Side-chain swaps in a nanobody directed at a bacterial acetyltransferase

An arginine on a strand of the target, a bacterial GNAT-family acetyltransferase, offers a binder both a positive charge to pair with and a long side chain to lie against. The site around it combines tyrosines, further charged residues and a largely nonpolar helical patch. All structures and binding changes described here are computed, and none has been checked by measurement.

Target sequence: MIRFIQAEVKHAQPISELIQALAKKYVCPTCDESFHETLLGSMTSQSIKDYIQSGYQYHIAIDPESNIIAVIGMRDSNHLYHLFVSDDYQGQGIARKLWEMAKSASLRQTRHTHFTVNSAVNAEHVYKNFGFKRIAGVRTREGMVDVPMRLDLSENV

Starting nanobody: EVQLVESGGGLVQPGRSLTLSCAASGFTLVGYGSGWYRQAPGKQRELVAAIAFSRTKYADSVKGRFTISRDNAKNSIYLQMNSLRPEDTALYYCARSNDDFSLSEFDYWGQGTQVTVSS

Predicted complex (target, then binder):
């Protein structure tokens, strides 16, 4: 049974290991080589500790063998900063479960009207399925390539 | 509300040192690119120093004399300015990028703090 919990500082090292491995595989190829060290440097164990201690909220999925297999990180309650699911666990609705948990935790703390994400090019479909829409086209800046997206919480009227 | 508040400016003699501080509120500073710009009278605003995670960038005119740093616990960035020269006289602005990793594209600005270097 996969467990879903809010991460603490002690989880920073295994979170870092997971997200660096997946970023090397899926994000780095979509960006210029000059950006890779910057991206991975932002995902070190110390960086994750700093984020949690500064008020970022991370939620993790843990398998029956106590391995961290997926993670979501929120900055300032309304910005989706990290979303990564291990290859072996993709296609099981884990990303959506983490998103719903993070969204619910954010809305309990602060009444937001929207959420944002800066999506890797190859992850845009995931966020579209959560209801995010582009607010600009694909952007390239200092070797980074992303698609800025926004989810508005109000229903169509 | 996003705010950046600079402090530590003043009048100093050439060759002396000064430390500027920038306190951020309304957002979590770690995870953004941040920096210091300056604008002298009649000149364009120019980048002085920027920091994103472990990366730093400095204007050629200040390399070796100025050091940017960040204190995540205080949600603040700093500029240590050593060996000050009259041409360092300017209004110094703290800035933050909307982009996580930018060292050159900044979107939020403080009010500025004046540094005057003269005999």
């Amino acid at each position: 049974m996969i467990r879903f919990i809010q991460a603490e500082v002690k989880h920073a090292q295994p979170i870092s290991e997971l997200i660096q491995a997946l970023a090397k595989k899926y994000v780095c190829p979509t960006c210029d080589e000059s950006f890779h060290e910057t991206l991975l440097g932002s995902m070190t164990s110390q960086s994750i500790k700093d984020y949690i201690q500064s008020g970022y909220q991370y939620h993790i999925a843990i398998d029956p063998e106590s391995n961290i297999i997926a993670v979501i990180g929120m900055r300032d309650s309304n910005h989706l900063y990290h979303l990564f699911v291990s290859d072996d666990y993709q296609g099981q609705g884990i990303a959506r479960k983490l998103w719903e948990m993070a969204k619910s935790a954010s809305l309990r703390q602060t009444r937001h009207t929207h959420f944002t994400v800066n999506s890797a090019v190859n992850a845009e479909h995931v966020y579209k399925n959560f209801g995010f829409k582009r607010i600009a086209g694909v952007r390239t800046r200092e070797g980074m390539v992303d698609v800025p997206m926004r989810l508005d919480l109000s229903e169509n009227v | 509300e996003v705010q950046l508040v600079e402090s530590g400016g003043g009048l100093v003699q050439p060759g002396r040192s000064l430390t500027l501080s920038c306190a951020a509120s309304g957002f979590t500073l770690v995870g953004y690119g941040s920096g210091w710009y300056r604008q002298a009278p009649g000149k364009q605003r120019e980048l002085v120093a920027a920091i994103a995670f472990s990366r730093t960038k400095y204007a050629d005119s200040v390399k070796g004399r100025f050091t940017i740093s960040r204190d995540n616990a205080k949600n603040s960035i700093y500029l240590q300015m050593n060996s000050l020269r009259p041409e360092d006289t300017a209004l110094y602005y703290c800035a933050r990028s909307n982009d996580d990793f930018s060292l050159s594209e900044f979107d939020y600005w403080g009010q500025g703090t004046q540094v005057t270097v003269s005999s």

Numbering is sequential along each chain and follows no antibody scheme. The arginine, target R75, initially pairs with binder D100 in CDR3, the third binding loop. Binder F101 rests against the nonpolar patch, while F53 in CDR2 and V30 in CDR1 both meet target Y51. Each variant is made from, and compared with, the best design so far, called the working design.

(1) T28N, D99N and D100K replace a threonine hydrogen-bonded to target D76 and aspartates paired with target R141 and R75, respectively. This variant is predicted to bind far less tightly than the working design. No reliable pose emerges. Removing two negative charges and placing a lysine near an arginine plausibly spoils the charge match.

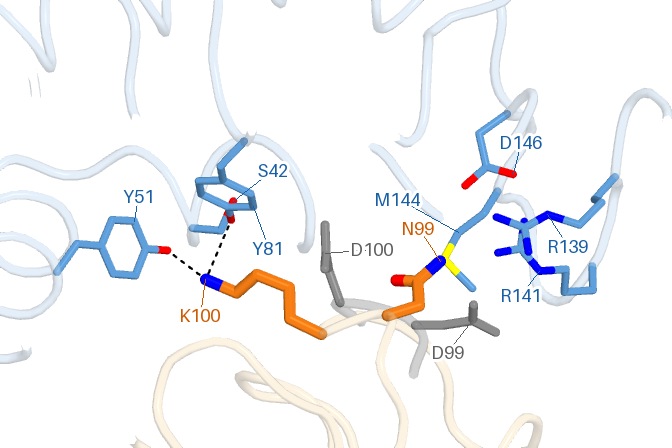
D100K and D99N near target Y81, R139 and R141, with old side chains gray, new ones orange and target residues blue. Only one of the repeated predictions is pictured each time, with dashes for its possible hydrogen bonds; the text goes by what most predictions agree on, which may be fewer bonds.

(2) Y32L, L103P and E105G alter a tyrosine lying against target R75, a leucine whose backbone bonds to target E142, and a glutamate at the interface's edge. The modelled complex seems about as tightly bound. L32 keeps the arginine contact, whereas proline, lacking an amide hydrogen, loses the bond. Gains elsewhere, including a salt bridge from binder R96 to target D76, may offset the losses.

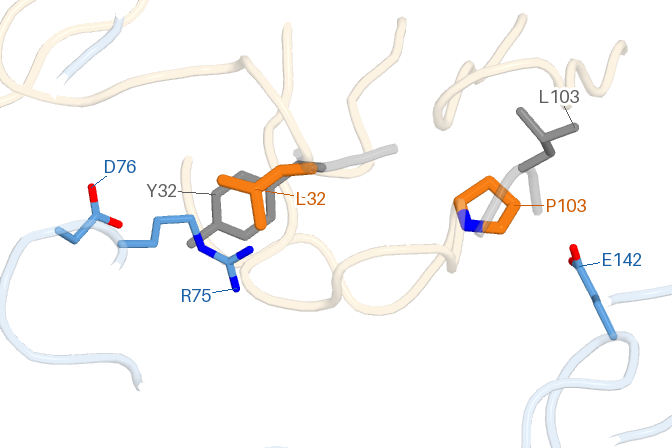
Y32L and L103P with target R75, D76 and E142.

(3) S104T changes a serine that bonds to target E142 through both backbone and side chain. The prediction suggests little change in affinity. Threonine retains the hydroxyl and both bonds, and its extra methyl apparently adds nothing.

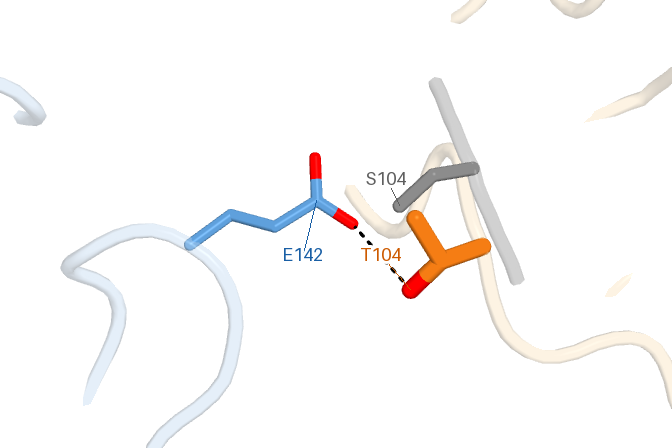
S104T beside target E142.

(4) V30F, Y32W and D99W enlarge residues that contact, in turn, target Y51, R75 and R141. Computed binding is about as tight as before, and the starting sequence remains the working design. F30 also reaches target D50, while both tryptophans preserve the earlier packing. Added surface may compensate for the salt bridge lost at binder position 99.

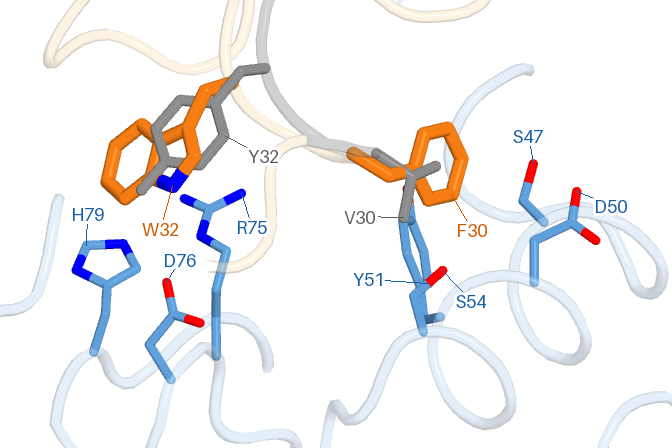
V30F and Y32W with target D50, Y51 and R75.

(5) G31V, D99E and L103N affect two residues with backbone bonds, to target R75 and E142, and the aspartate paired with target R141. With these swaps, the modelled complex seems much more loosely bound. Its arrangement is too uncertain to assign contacts, although a branched valine may not fit where glycine sat.

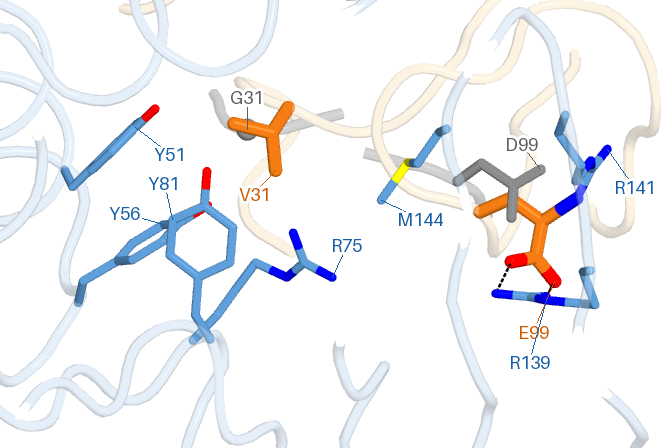
G31V and D99E with target Y51, R75 and R141.

(6) F27H, T28F and F101E replace two residues near target D76 and the ring that meets target F35, T38, L39, S42 and M144. The prediction points to a loss of affinity. F28 packs against the target but lacks threonine's hydrogen bonds, and E101 only grazes the surface. A carboxylate is a poor match for a nonpolar patch, making F101E a likely, though unisolated, cause.

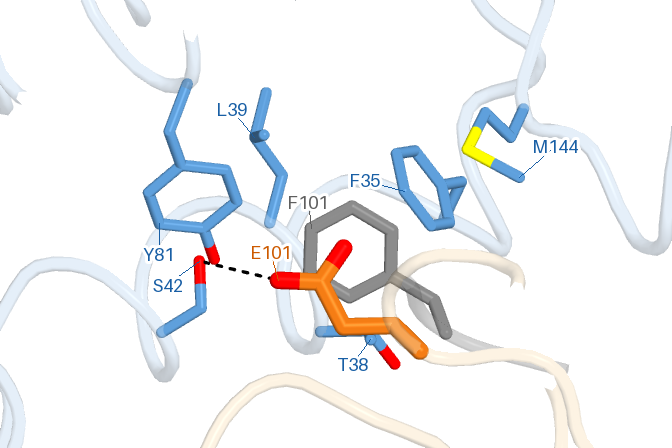
F101E with target F35, T38, L39 and M144.

(7) Y32L, N98D and S102A change the tyrosine on target R75, an asparagine without a steady partner, and a serine bonded to target E142. This variant is predicted to bind more tightly and becomes the working design. L32 stays on the arginine, and D98 brings a negative charge just within its reach. A102 gives up its contact, but binder R55 now forms a salt bridge with target E142. Better charge pairing may explain the gain, which cannot be assigned to one swap.

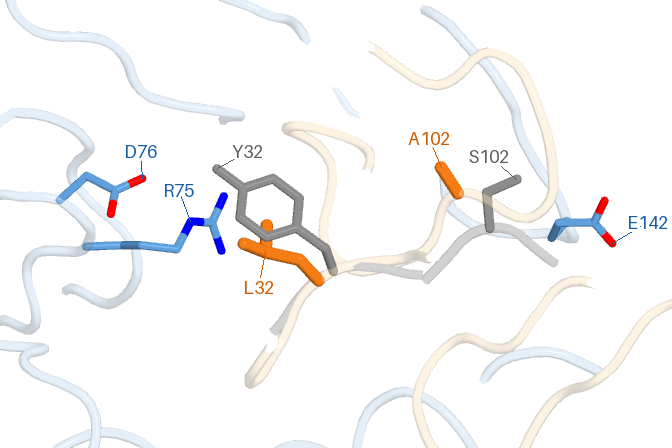
Y32L and S102A with target R75, D76 and E142.

(8) S54R, D98I and L103V replace binder residues that brush target T38 and R75 and, for the leucine, rest on target E142. The computed complex seems more loosely bound. Binder R54 merely skims target T44, I98 finds no partner, and V103 largely loses the leucine's packing. Reduced packing and a more positive binder could both contribute.

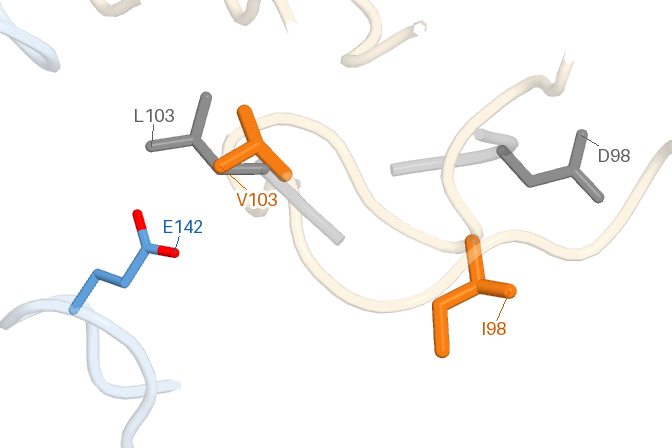
L103V and D98I with target E142.

(9) S54G alone removes the binder serine that lightly contacts target T38. A loss of affinity is predicted. Glycine makes no lasting contact, and hydrogen bonds from binder N72 to target D50 and from binder D100 to target Y81 disappear. The serine may therefore matter mainly for the shape of CDR2.

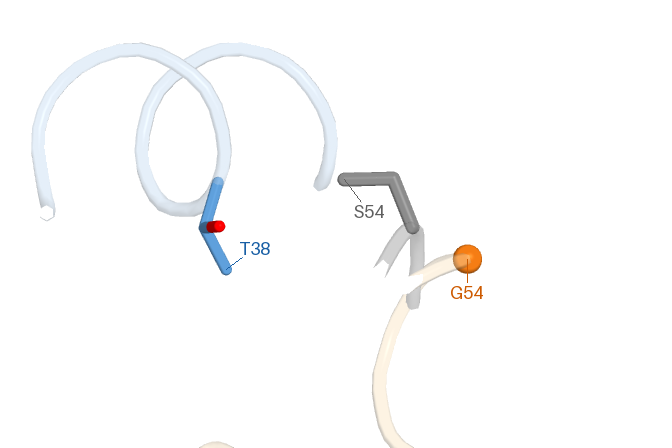
S54G beside target T38.

(10) F53K and D98E exchange the ring lying on target S42 and Y51 and lengthen the aspartate near target R75. The variant is expected to bind far less tightly than the working design. K53 hydrogen-bonds to target Y51 and Y81, while E98 remains peripheral. The new bonds probably cannot repay the cost of losing aromatic packing and partly burying a charge.

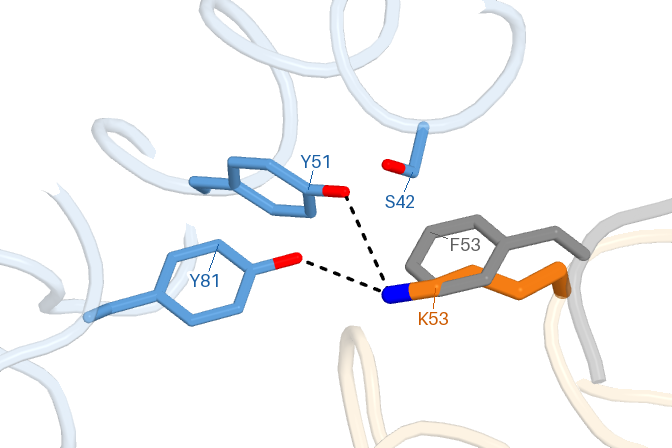
F53K with target S42, Y51 and Y81.

(11) F27S and S104T alter two residues that have no steady target contact in the working design. With both, the modelled complex seems more tightly bound, and they are carried forward. S27 gains a hydrogen bond to target D76, while T104 stays unengaged. Since S104T changed little on the starting sequence, the new hydroxyl at position 27 is the likelier source of the gain.

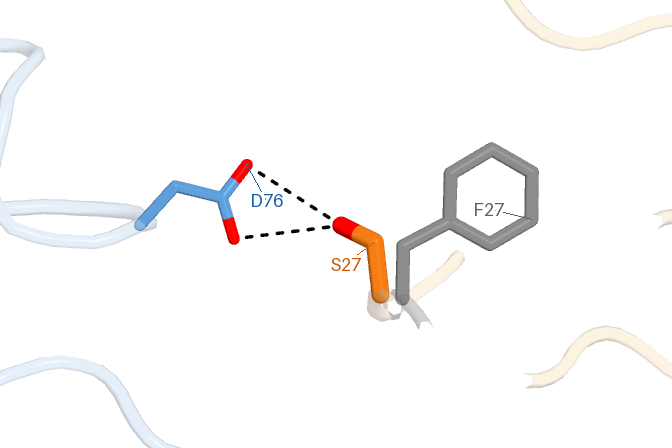
F27S beside target D76.

(12) S27K, G31Q and R96K replace that serine, a glycine close to target Y51 and Y56, and an arginine just reaching target D76. The prediction indicates a large loss of affinity. No dependable pose is available to explain it, but crowding at binder position 31 and removal of the serine's bond are both candidates.

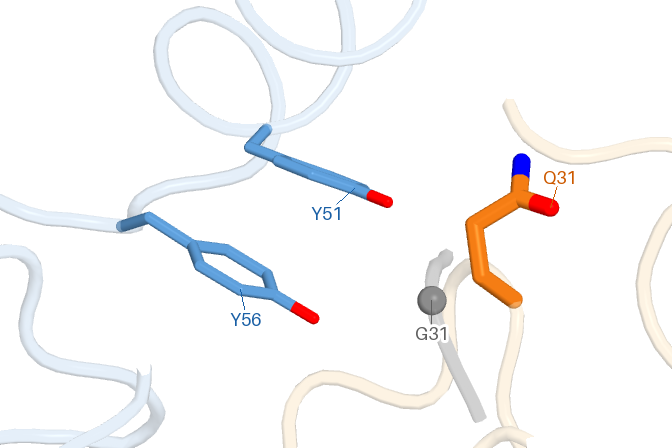
G31Q with target Y51 and Y56.

(13) R96K alone changes the binder arginine in marginal contact with target D76. This variant is predicted to bind less tightly. Lysine holds no steady contact, and bonds elsewhere rearrange, with binder D100 gaining target R75 but losing target Y81. Charge alone seems insufficient here, perhaps because arginine's broader hydrogen-bonding group helps organize CDR3.

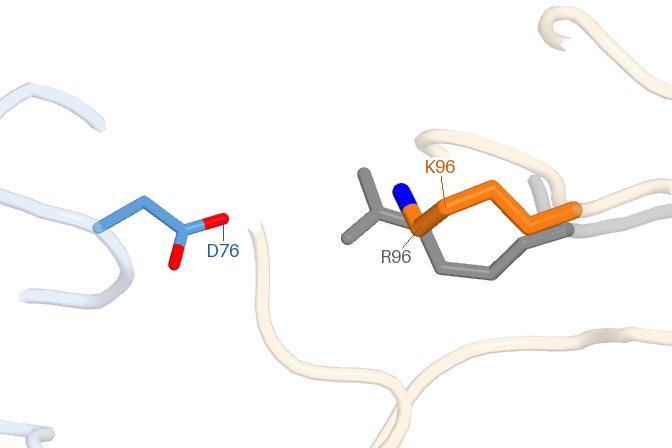
R96K beside target D76.

(14) G31A adds a methyl to the glycine that sits close to target Y51, Y56, R75 and Y81. The computed complex seems far more loosely bound. Alanine packs against target Y51, but binder V30 and N72 both lose hold of target D50. Even a methyl appears to displace the loop or restrict its backbone, which would also fit the results with valine and glutamine.

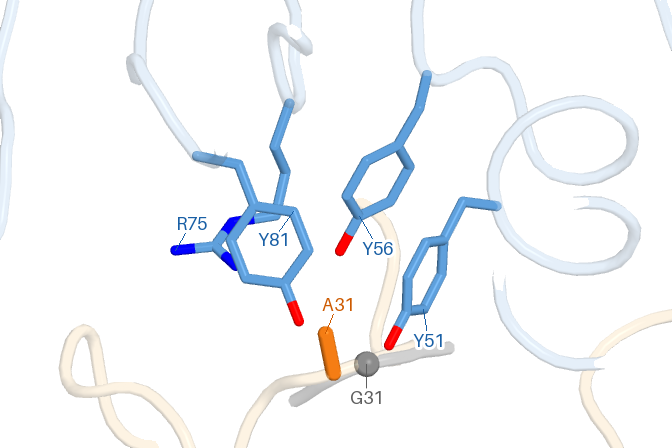
G31A with target Y51, Y56, R75 and Y81.

(15) L32G, F53E and D99N change the leucine on target R75, the ring on target S42 and Y51, and an aspartate now paired with target R139 and R141. Lower affinity is predicted. G32 scarcely reaches its former partner and N99 loses both salt bridges, although E53 keeps its packing and bonds to target Y51. Each swap could bear part of the cost.

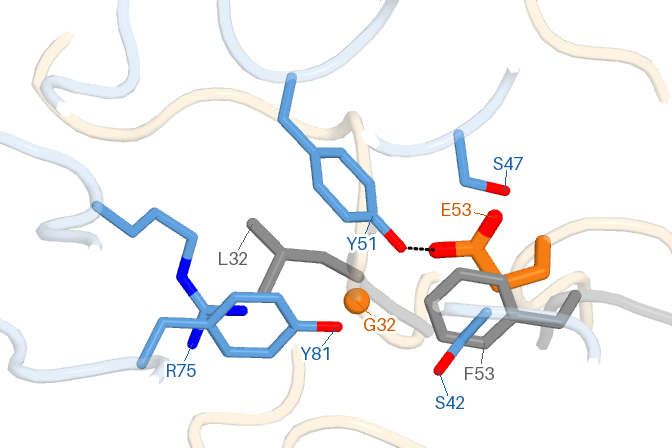
F53E and L32G with target S42, Y51 and R75.

(16) A52L enlarges a CDR2 residue that makes no lasting contact with the target. The variant is predicted to bind more tightly and becomes the working design. Leucine also stays off the target, so direct contact does not explain the result. Binder D100, however, trades its bond to target Y81 for a salt bridge with target R75 and hydrogen bonds to target H79 and N118. The larger side chain may reposition the loops from within the nanobody.

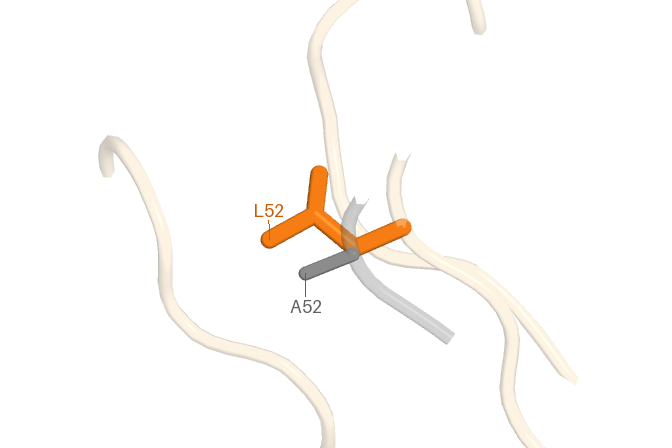
A52L, with no target residue near enough to be drawn.

(17) G31R and F53T replace the glycine beside target Y51 and Y56 and the ring on target S42 and Y51. With this pair, the modelled complex seems much more loosely bound. The binder cannot be placed with confidence. Arginine probably exceeds the room at position 31, and threonine offers less packing surface than phenylalanine.

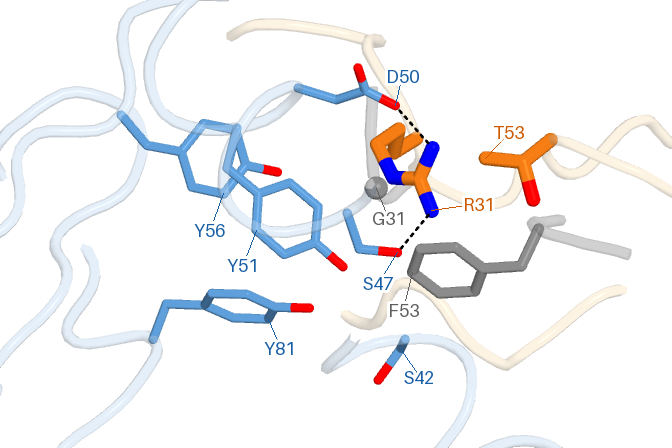
G31R and F53T with target S42, Y51 and Y56.

(18) V30G and E105G remove a valine nestled against target D50, Y51 and S54 and a glutamate now paired with target R141. The prediction signals a large drop in affinity. G30 retains only the backbone bond to target Y56, and the glutamate's salt bridge is gone. E105G was tolerated in variant 2, but that bridge had not yet formed, so either loss may matter here.

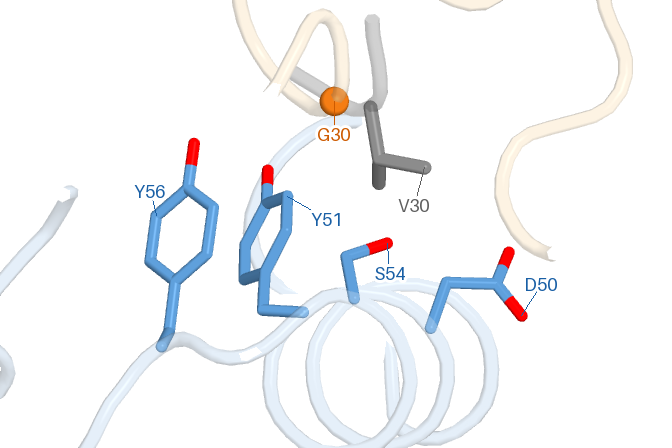
V30G with target D50, Y51, S54 and Y56.

The best design overall is variant 16, which carries F27S, Y32L, A52L, N98D, S102A and S104T. It is predicted to bind far more tightly than the starting nanobody, and its interface is modelled with confidence.

Final nanobody: EVQLVESGGGLVQPGRSLTLSCAASGSTLVGLGSGWYRQAPGKQRELVAAILFSRTKYADSVKGRFTISRDNAKNSIYLQMNSLRPEDTALYYCARSDDDFALTEFDYWGQGTQVTVSS

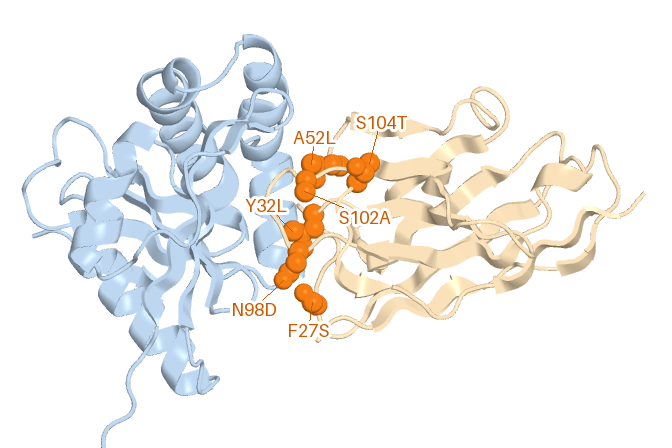
The whole final complex, with the target pale blue, the binder pale orange and side chains that differ from the start as orange spheres.

For this target, the predictions favor a binder that presents nonpolar side chains to the helices and acidic ones to the strand arginines. Binder F101 covers the patch around target F35 and L39, while F53 and V30 pack against target Y51. Binder D100 pairs with target R75, D99 with target R139 and R141, and E105 with target R141. Support for these positions comes from contacts and combined swaps, and some latitude exists, since one variant tolerates aromatic residues at both 30 and 99.

Around this core, the predictions favor a small hydrogen-bond donor at binder position 27 for target D76, a leucine or aromatic ring at 32 against target R75, and arginine at 55 opposite target E142. They also favor binder L52, S54 and R96, which make little or no direct contact and probably act through loop shape. The changes to avoid are charges in place of the rings at 53 and 101, removal of the acidic CDR3 partners or the packing at 30 without compensation, and, most consistently, any side chain at position 31.